User: The target is a metal-sensitive transcriptional regulator from the TACK group.

Target sequence: MTHHKLPEVEKRLAMIEGHIKGIRKMIADGKKYPEIVHQITAVRASLDGAMGLIIEDLVEGVSQAPHGKRKQATAELKDSLSTIL

Starting binder: MSIKEVDISKIDKDNVHEVVSALAYDVLGVSDEEADYRASRYIEDVKNGSNEAMADVLRLAGEYGKMQGSIKLGASLILQLIDVLEELEAEN

Folding the sequences together gives this model.
Amino acid sequence: MTHHKLPEVEKRLAMIEGHIKGIRKMIADGKKYPEIVHQITAVRASLDGAMGLIIEDLVEGVSQAPHGKRKQATAELKDSLSTIL
Amino acid sequence: MSIKEVDISKIDKDNVHEVVSALAYDVLGVSDEEADYRASRYIEDVKNGSNEAMADVLRLAGEYGKMQGSIKLGASLILQLIDVLEELEAEN
Repeated sequence: MTHHKLPEVEKRLAMIEGHIKGIRKMIADGKKYPEIVHQITAVRASLDGAMGLIIEDLVEGVSQAPHGKRKQATAELKDSLSTIL
Repeated sequence: MSIKEVDISKIDKDNVHEVVSALAYDVLGVSDEEADYRASRYIEDVKNGSNEAMADVLRLAGEYGKMQGSIKLGASLILQLIDVLEELEAEN
């Protein structure tokens, strides 16, 4: 398995953590649901972006797999993707 | 032709060329003729055991999902394409 994107995934997750803390502050400050929903929607999109980087790494692992090991790489990719669906 | 004009509810041996061609058309921005040519090349190379060709097709699917803002769409295309292409390779 290749992990070339892991540093960027971690960086994105750190930004998402900060964004979520901001949403909690909005709730404490009495912000209305439309504003909170907008921010949660943005966090969900950011998580999808991080997931996309992981999928890119898994696909790269397919290209780099030894010929006899491609099915192990595609099985890992399929396992990861099945939790999305 | 565009993926939006292709039935992707079930990708199988009968439509996989059309699906891959439409992905190349939408993602790479090439002509219909070039997309059809590239789809044929990808599929033939996968049938001959090319890991890079398999990954290239899967990248097209993932990029299309990204273009549409839908990780689920990309994942669905990738899962179906793996199954069909591995079936074609096994039968070759």

Expert: All structures and binding outcomes here are predicted by computation, not measured in an experiment.

User: In the first trial, do the binder changes S50E and N51E enhance predicted affinity?

Expert: No, it is greatly diminished, so the starting design remains the template. Binder N51, in helix 3, rests against target S63 and R70 and hydrogen-bonds to the backbone of target A65. E51 trades all this for a hydrogen bond to target H67, and binder M54 loses target V62 and R70. Loop position 50 only grazes target R70 either way. Losing the asparagine's fit is the likelier cause, though the changes are not separated.

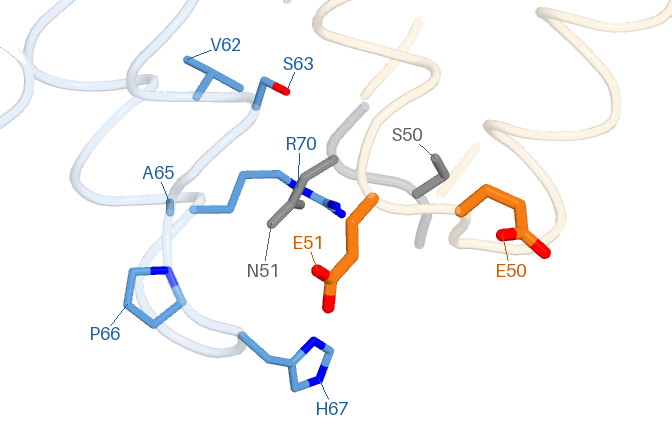
S50E and N51E near target S63, A65, H67 and R70, with old side chains gray, new ones orange and target residues blue. Throughout, dashed lines are the polar contacts of just the one model drawn; the text follows the consensus of the predictions, so the two can differ.

User: What would you expect G49L to do to binding?

Expert: Probably nothing, so the template stands. Glycine and leucine alike only brush target R70 from this binder loop, and the added bulk finds nothing to fill.

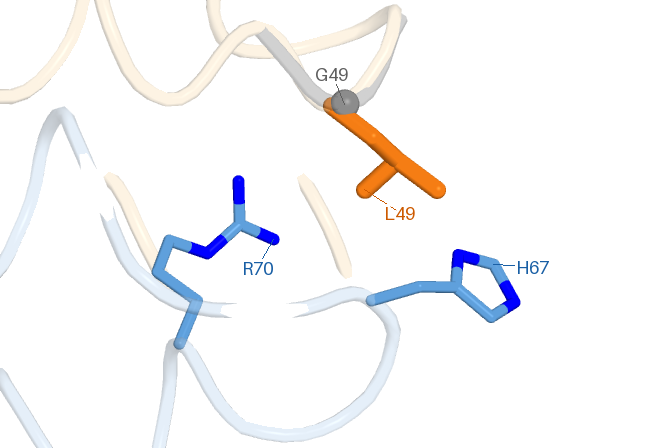
G49L near target H67 and R70.

User: Suppose E5D goes in. What happens?

Expert: Predicted binding stays put, and the change is dropped. Neither acid has a lasting target contact from this loop near the binder's N-terminus.

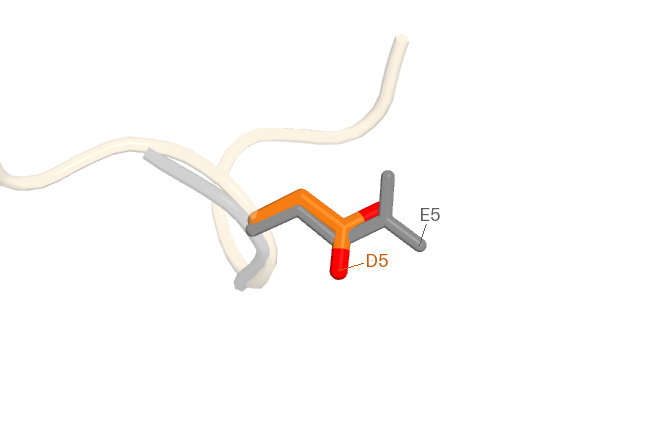
E5D, with no target residue close enough to draw.

User: True or false: L79K makes the binder weaker.

Expert: False, it is predicted to be stronger, and this becomes the template. Binder L79, in helix 4, lies against target K78, L81 and L85. Lysine keeps K78 and L85, while binder S76 loses target L85. Lysine's long stem can pack while its charged tip reaches water, but these contacts do not explain the gain.

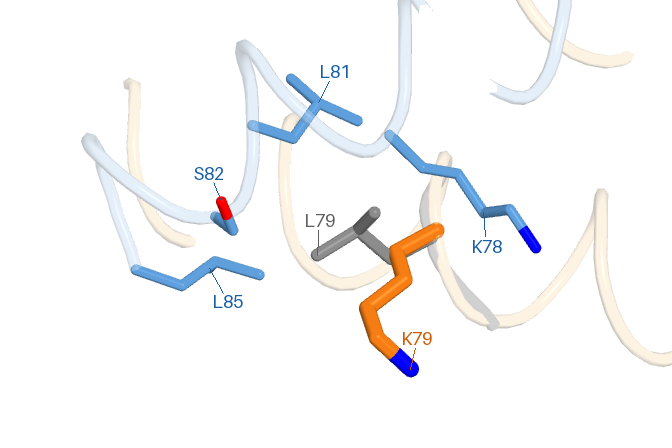
L79K beside target K78, L81, S82 and L85.

User: Does the binder's L85F enhance affinity over the new template?

Expert: No, the prediction is comparable, so leucine stays. Though in helix 4, neither side chain holds a contact with the target. A salt bridge appears between binder E86 and target K78, without evident benefit.

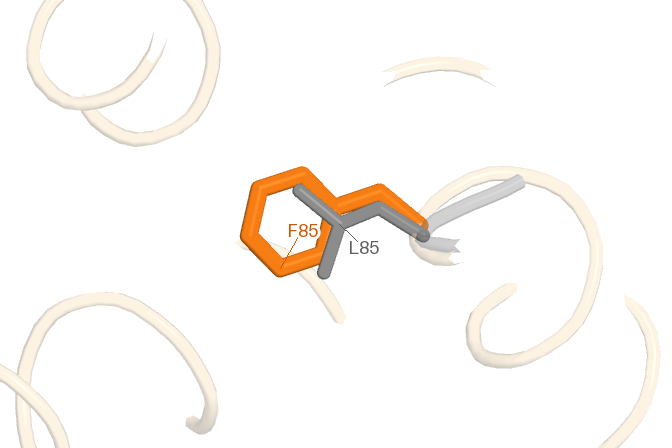
L85F, with no target residue in drawing range.

User: What would you expect from G74A with I78M?

Expert: They probably strengthen binding, and both join the template. Binder I78 touches target L77 and L81, whereas M78 reaches I55, V59 and L81. Meanwhile binder I71 loses target I55, and binder K79 loses target L85. Flexible methionine may suit this hydrophobic patch by spanning two target helices. Binder position 74 has no steady contact before or after, but alanine may stabilize helix 4 better than glycine. Neither change can take the credit alone.

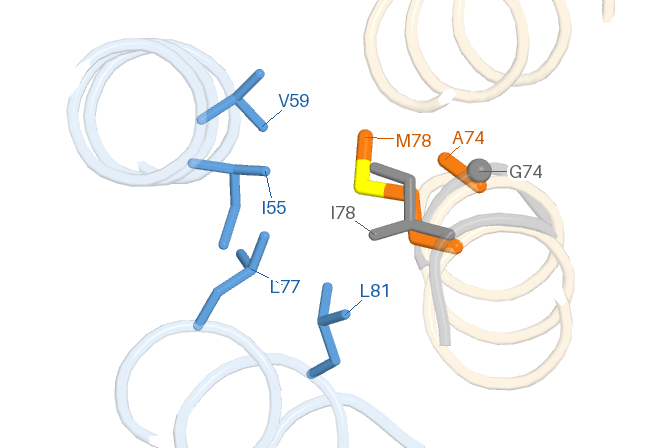
G74A and I78M, with target I55, V59, L77 and L81.

User: What happens with I8T and K79L?

Expert: Predicted binding holds level, so neither is kept. Binder loop position 8 stays off the interface. In this template, binder K79 hydrogen-bonds to target S82. Leucine exchanges that for packing on target K78, L81 and L85, and binder S76 regains target L85. The two arrangements may be worth about the same here.

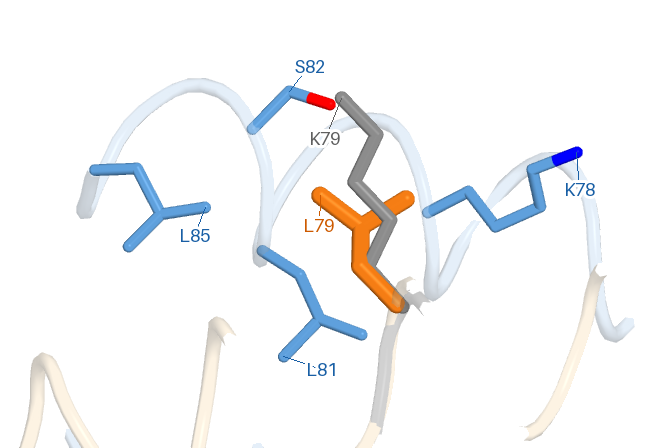
K79L beside target K78, L81, S82 and L85.

User: True or false: I82V with E89Q weakens binding.

Expert: True, according to the prediction, and the template is unchanged. In helix 4, binder I82 fits against target T74, L77 and K78, and the shorter valine misses L77. Binder E89 forms a salt bridge with target R70, which neutral glutamine merely skims. Either loss could be responsible, and new contacts from binder G49 and K79 do not make up the difference.

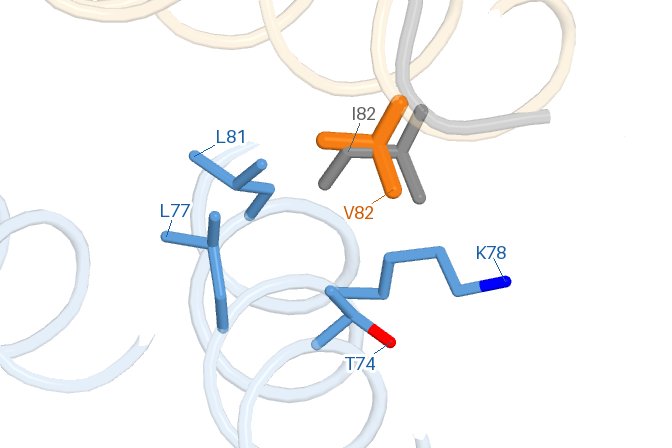
I82V beside target T74, L77, K78 and L81.

User: Does E5D enhance affinity on the current template?

Expert: No, computed affinity is again comparable, and E5 stays. Shortening this binder side chain leaves it just as uninvolved with the target.

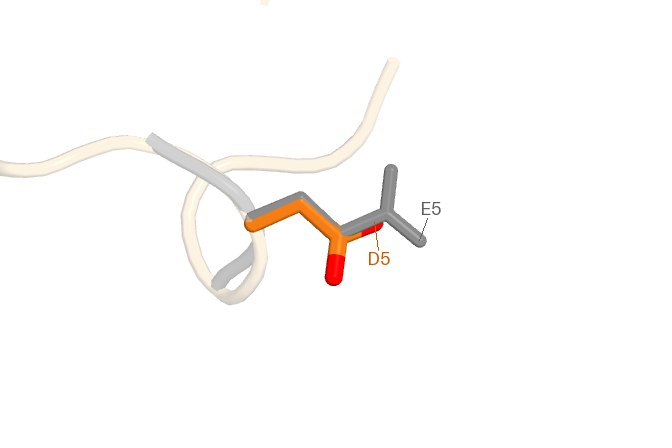
E5D, with no target residue near enough to show.

User: What would you expect K72N and E86V to do?

Expert: Probably weaken binding, so both are discarded. Binder position 72 only skirts target I84 and L85 with either residue. Binder E86, further along helix 4, hydrogen-bonds to target T74. Valine cannot do that and loses steady contact, and binder I82 also leaves target T74. This points to E86V, without isolating it.

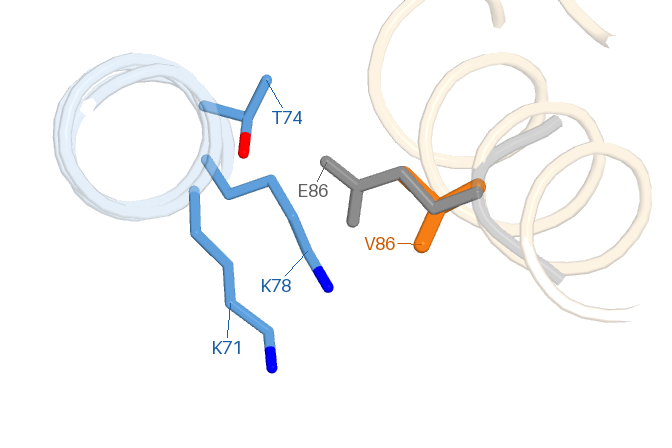
E86V near target K71, T74 and K78.

User: What happens if L85F goes into this template?

Expert: Binding is expected to stay put, so the template does too. The binder's phenylalanine, like its leucine, finds no steady partner. Binder E86 gains a salt bridge with target K78 and binder K79 reaches target L81, to no clear effect.

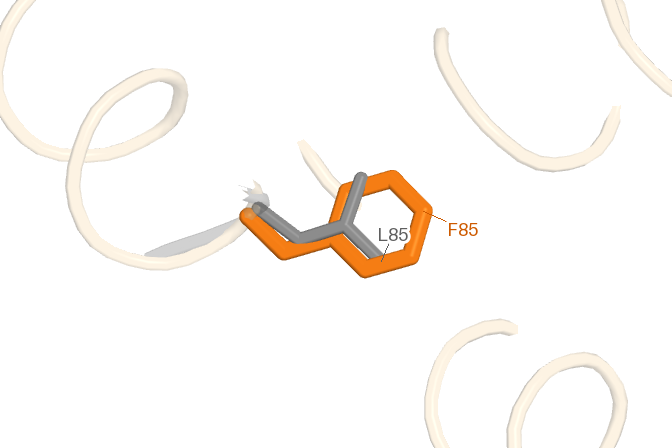
L85F, with no target residue close enough to appear.

User: True or false: E5D with K79L makes a weaker binder.

Expert: False, predicted binding barely shifts, and neither is adopted. Binder position 5 remains uninvolved, while L79 again swaps the hydrogen bond to target S82 for packing on target K78, L81 and L85. Lysine's earlier advantage may depend on the surrounding residues, since it does not show with binder A74 and M78 present.

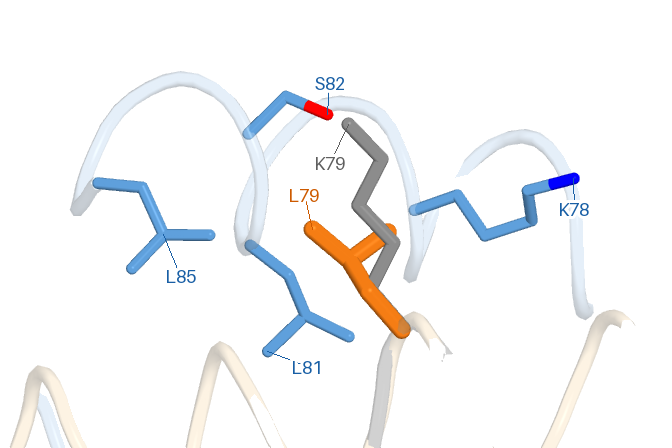
K79L with target K78, L81, S82 and L85.

User: Does S2R enhance affinity?

Expert: No, modelled affinity is comparable, and serine stays. At the binder's N-terminal end, neither serine nor the longer, charged arginine settles against the target.

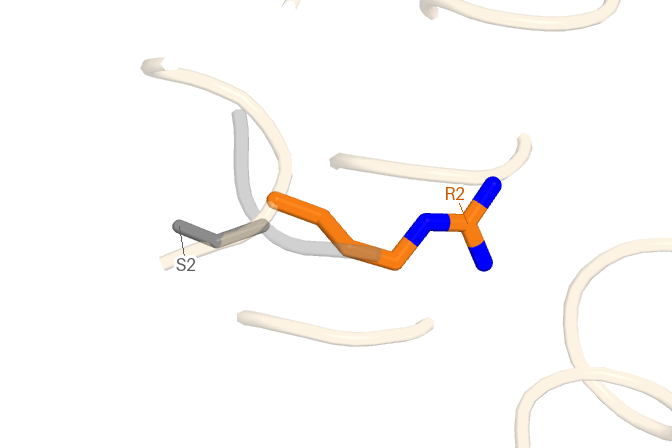
S2R, with no target residue within drawing distance.

User: What would you expect from R59K with E86R?

Expert: Probably much weaker binding, so the template is retained. In helix 3, binder K59 preserves arginine's packing on target V59 and its salt bridge with target E60. Binder R86, however, loses glutamate's hydrogen bond to target T74, and binder I82 slips off that threonine too. The new positive charge near target K71 and K78 may also be repelled, making E86R the likelier cause.

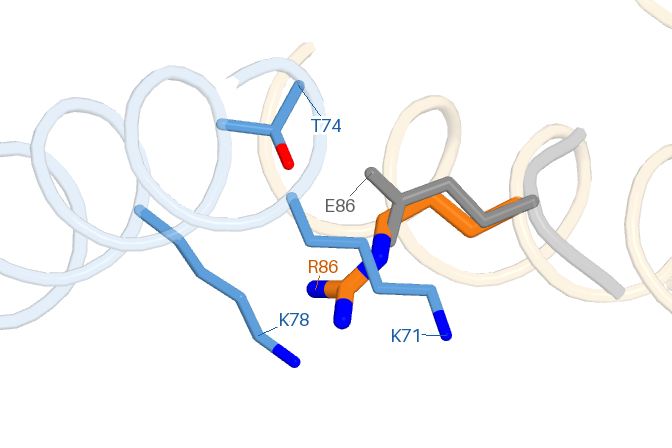
E86R near target K71, T74 and K78.

User: And what happens with I3L?

Expert: Predicted binding is much the same, so it is not carried forward. Neither isomer engages the target from this binder loop.

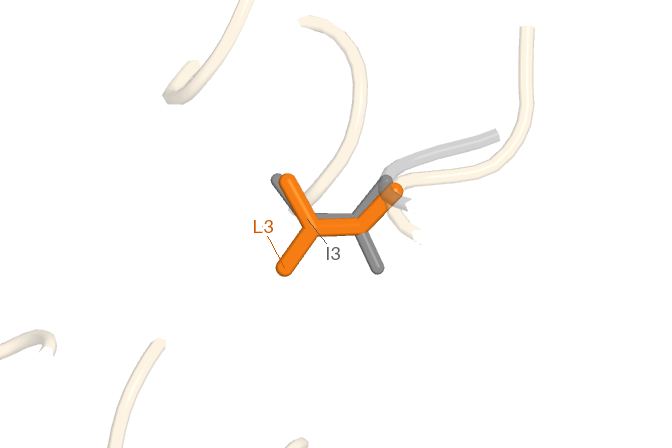
I3L, with no nearby target residue to draw.

User: True or false: L58F with R59K weakens binding.

Expert: False, the prediction hardly moves, and the template stands. Binder L58, in helix 3, touches target V59, and phenylalanine adds target V62 and L77. But binder M54 loses target V62 and binder I82 loses target T74, so the ring may just redistribute packing. Binder K59 again keeps arginine's contacts, which supports suspecting E86R in the earlier pair.

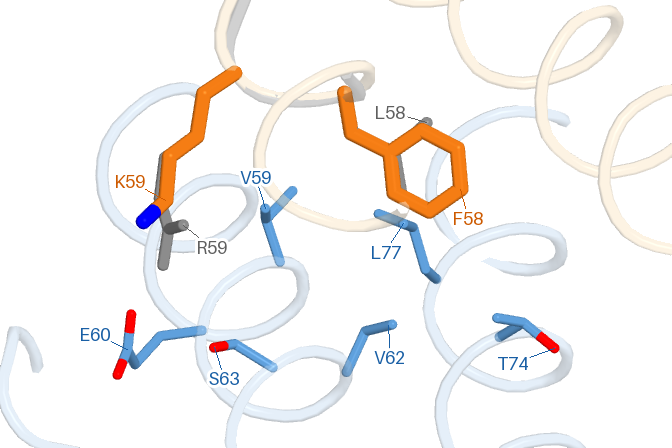
L58F and R59K beside target V59, E60, V62 and L77.

User: Does A55I enhance affinity?

Expert: No, predicted affinity is sharply diminished, and alanine stays. Binder A55, in helix 3, sits against target S63. With isoleucine, no reliable bound arrangement emerges, so its contacts are unknown. A bulky, branched side chain plausibly cannot fit where the helices approach so closely.

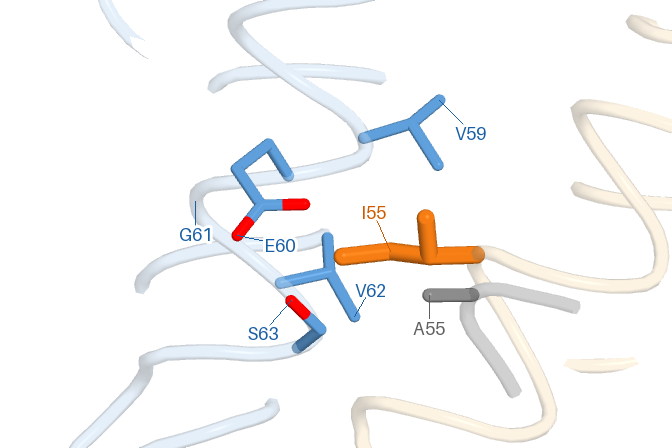
A55I laid onto the template's pose, near target V59, E60, V62 and S63.

User: Which design is best overall, and what does this target want?

Expert: The best carries G74A, I78M and L79K, and is predicted to bind far better than the start.

Final binder: MSIKEVDISKIDKDNVHEVVSALAYDVLGVSDEEADYRASRYIEDVKNGSNEAMADVLRLAGEYGKMQGSIKLAASLMKQLIDVLEELEAEN

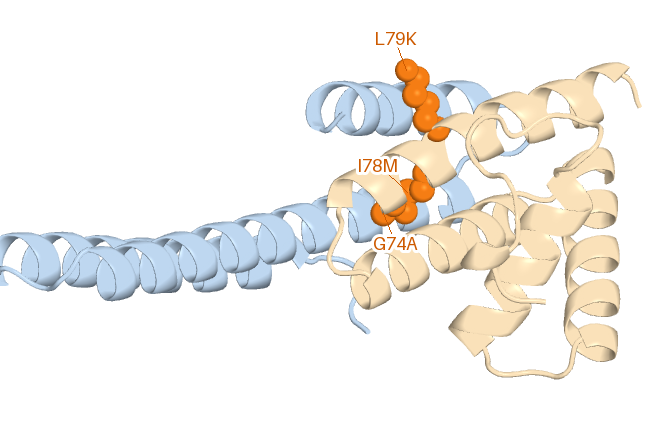
The final complex, with the target pale blue, the binder pale orange and side chains that differ from the start as orange spheres.

The predictions favor a hydrophobic center on binder helices 3 and 4. M54 and L58 cover target V62 and V59, while I71, A75, M78 and I82 cover target M51, I55, L77, L81, I84 and L85. Methionine at 78 is favored together with alanine at 74, and in that setting position 79 accepts lysine or leucine.

Around this center, they favor a small residue at binder 55 and asparagine at 51, by the backbone of target A65. They also favor a positive residue at binder 59 facing target E60, and glutamates at 86 and 89 facing target T74 and R70. The support for 51, 82, 86 and 89 comes from paired changes, and only positive residues are tried at 59.

The predictions argue against bulk at binder 55, an acidic pair at 50 and 51, valine or arginine at 86, and shortening 82 while neutralizing 89. Changes away from the interface, near the binder's N-terminus or at its position 85, offer no predicted gain.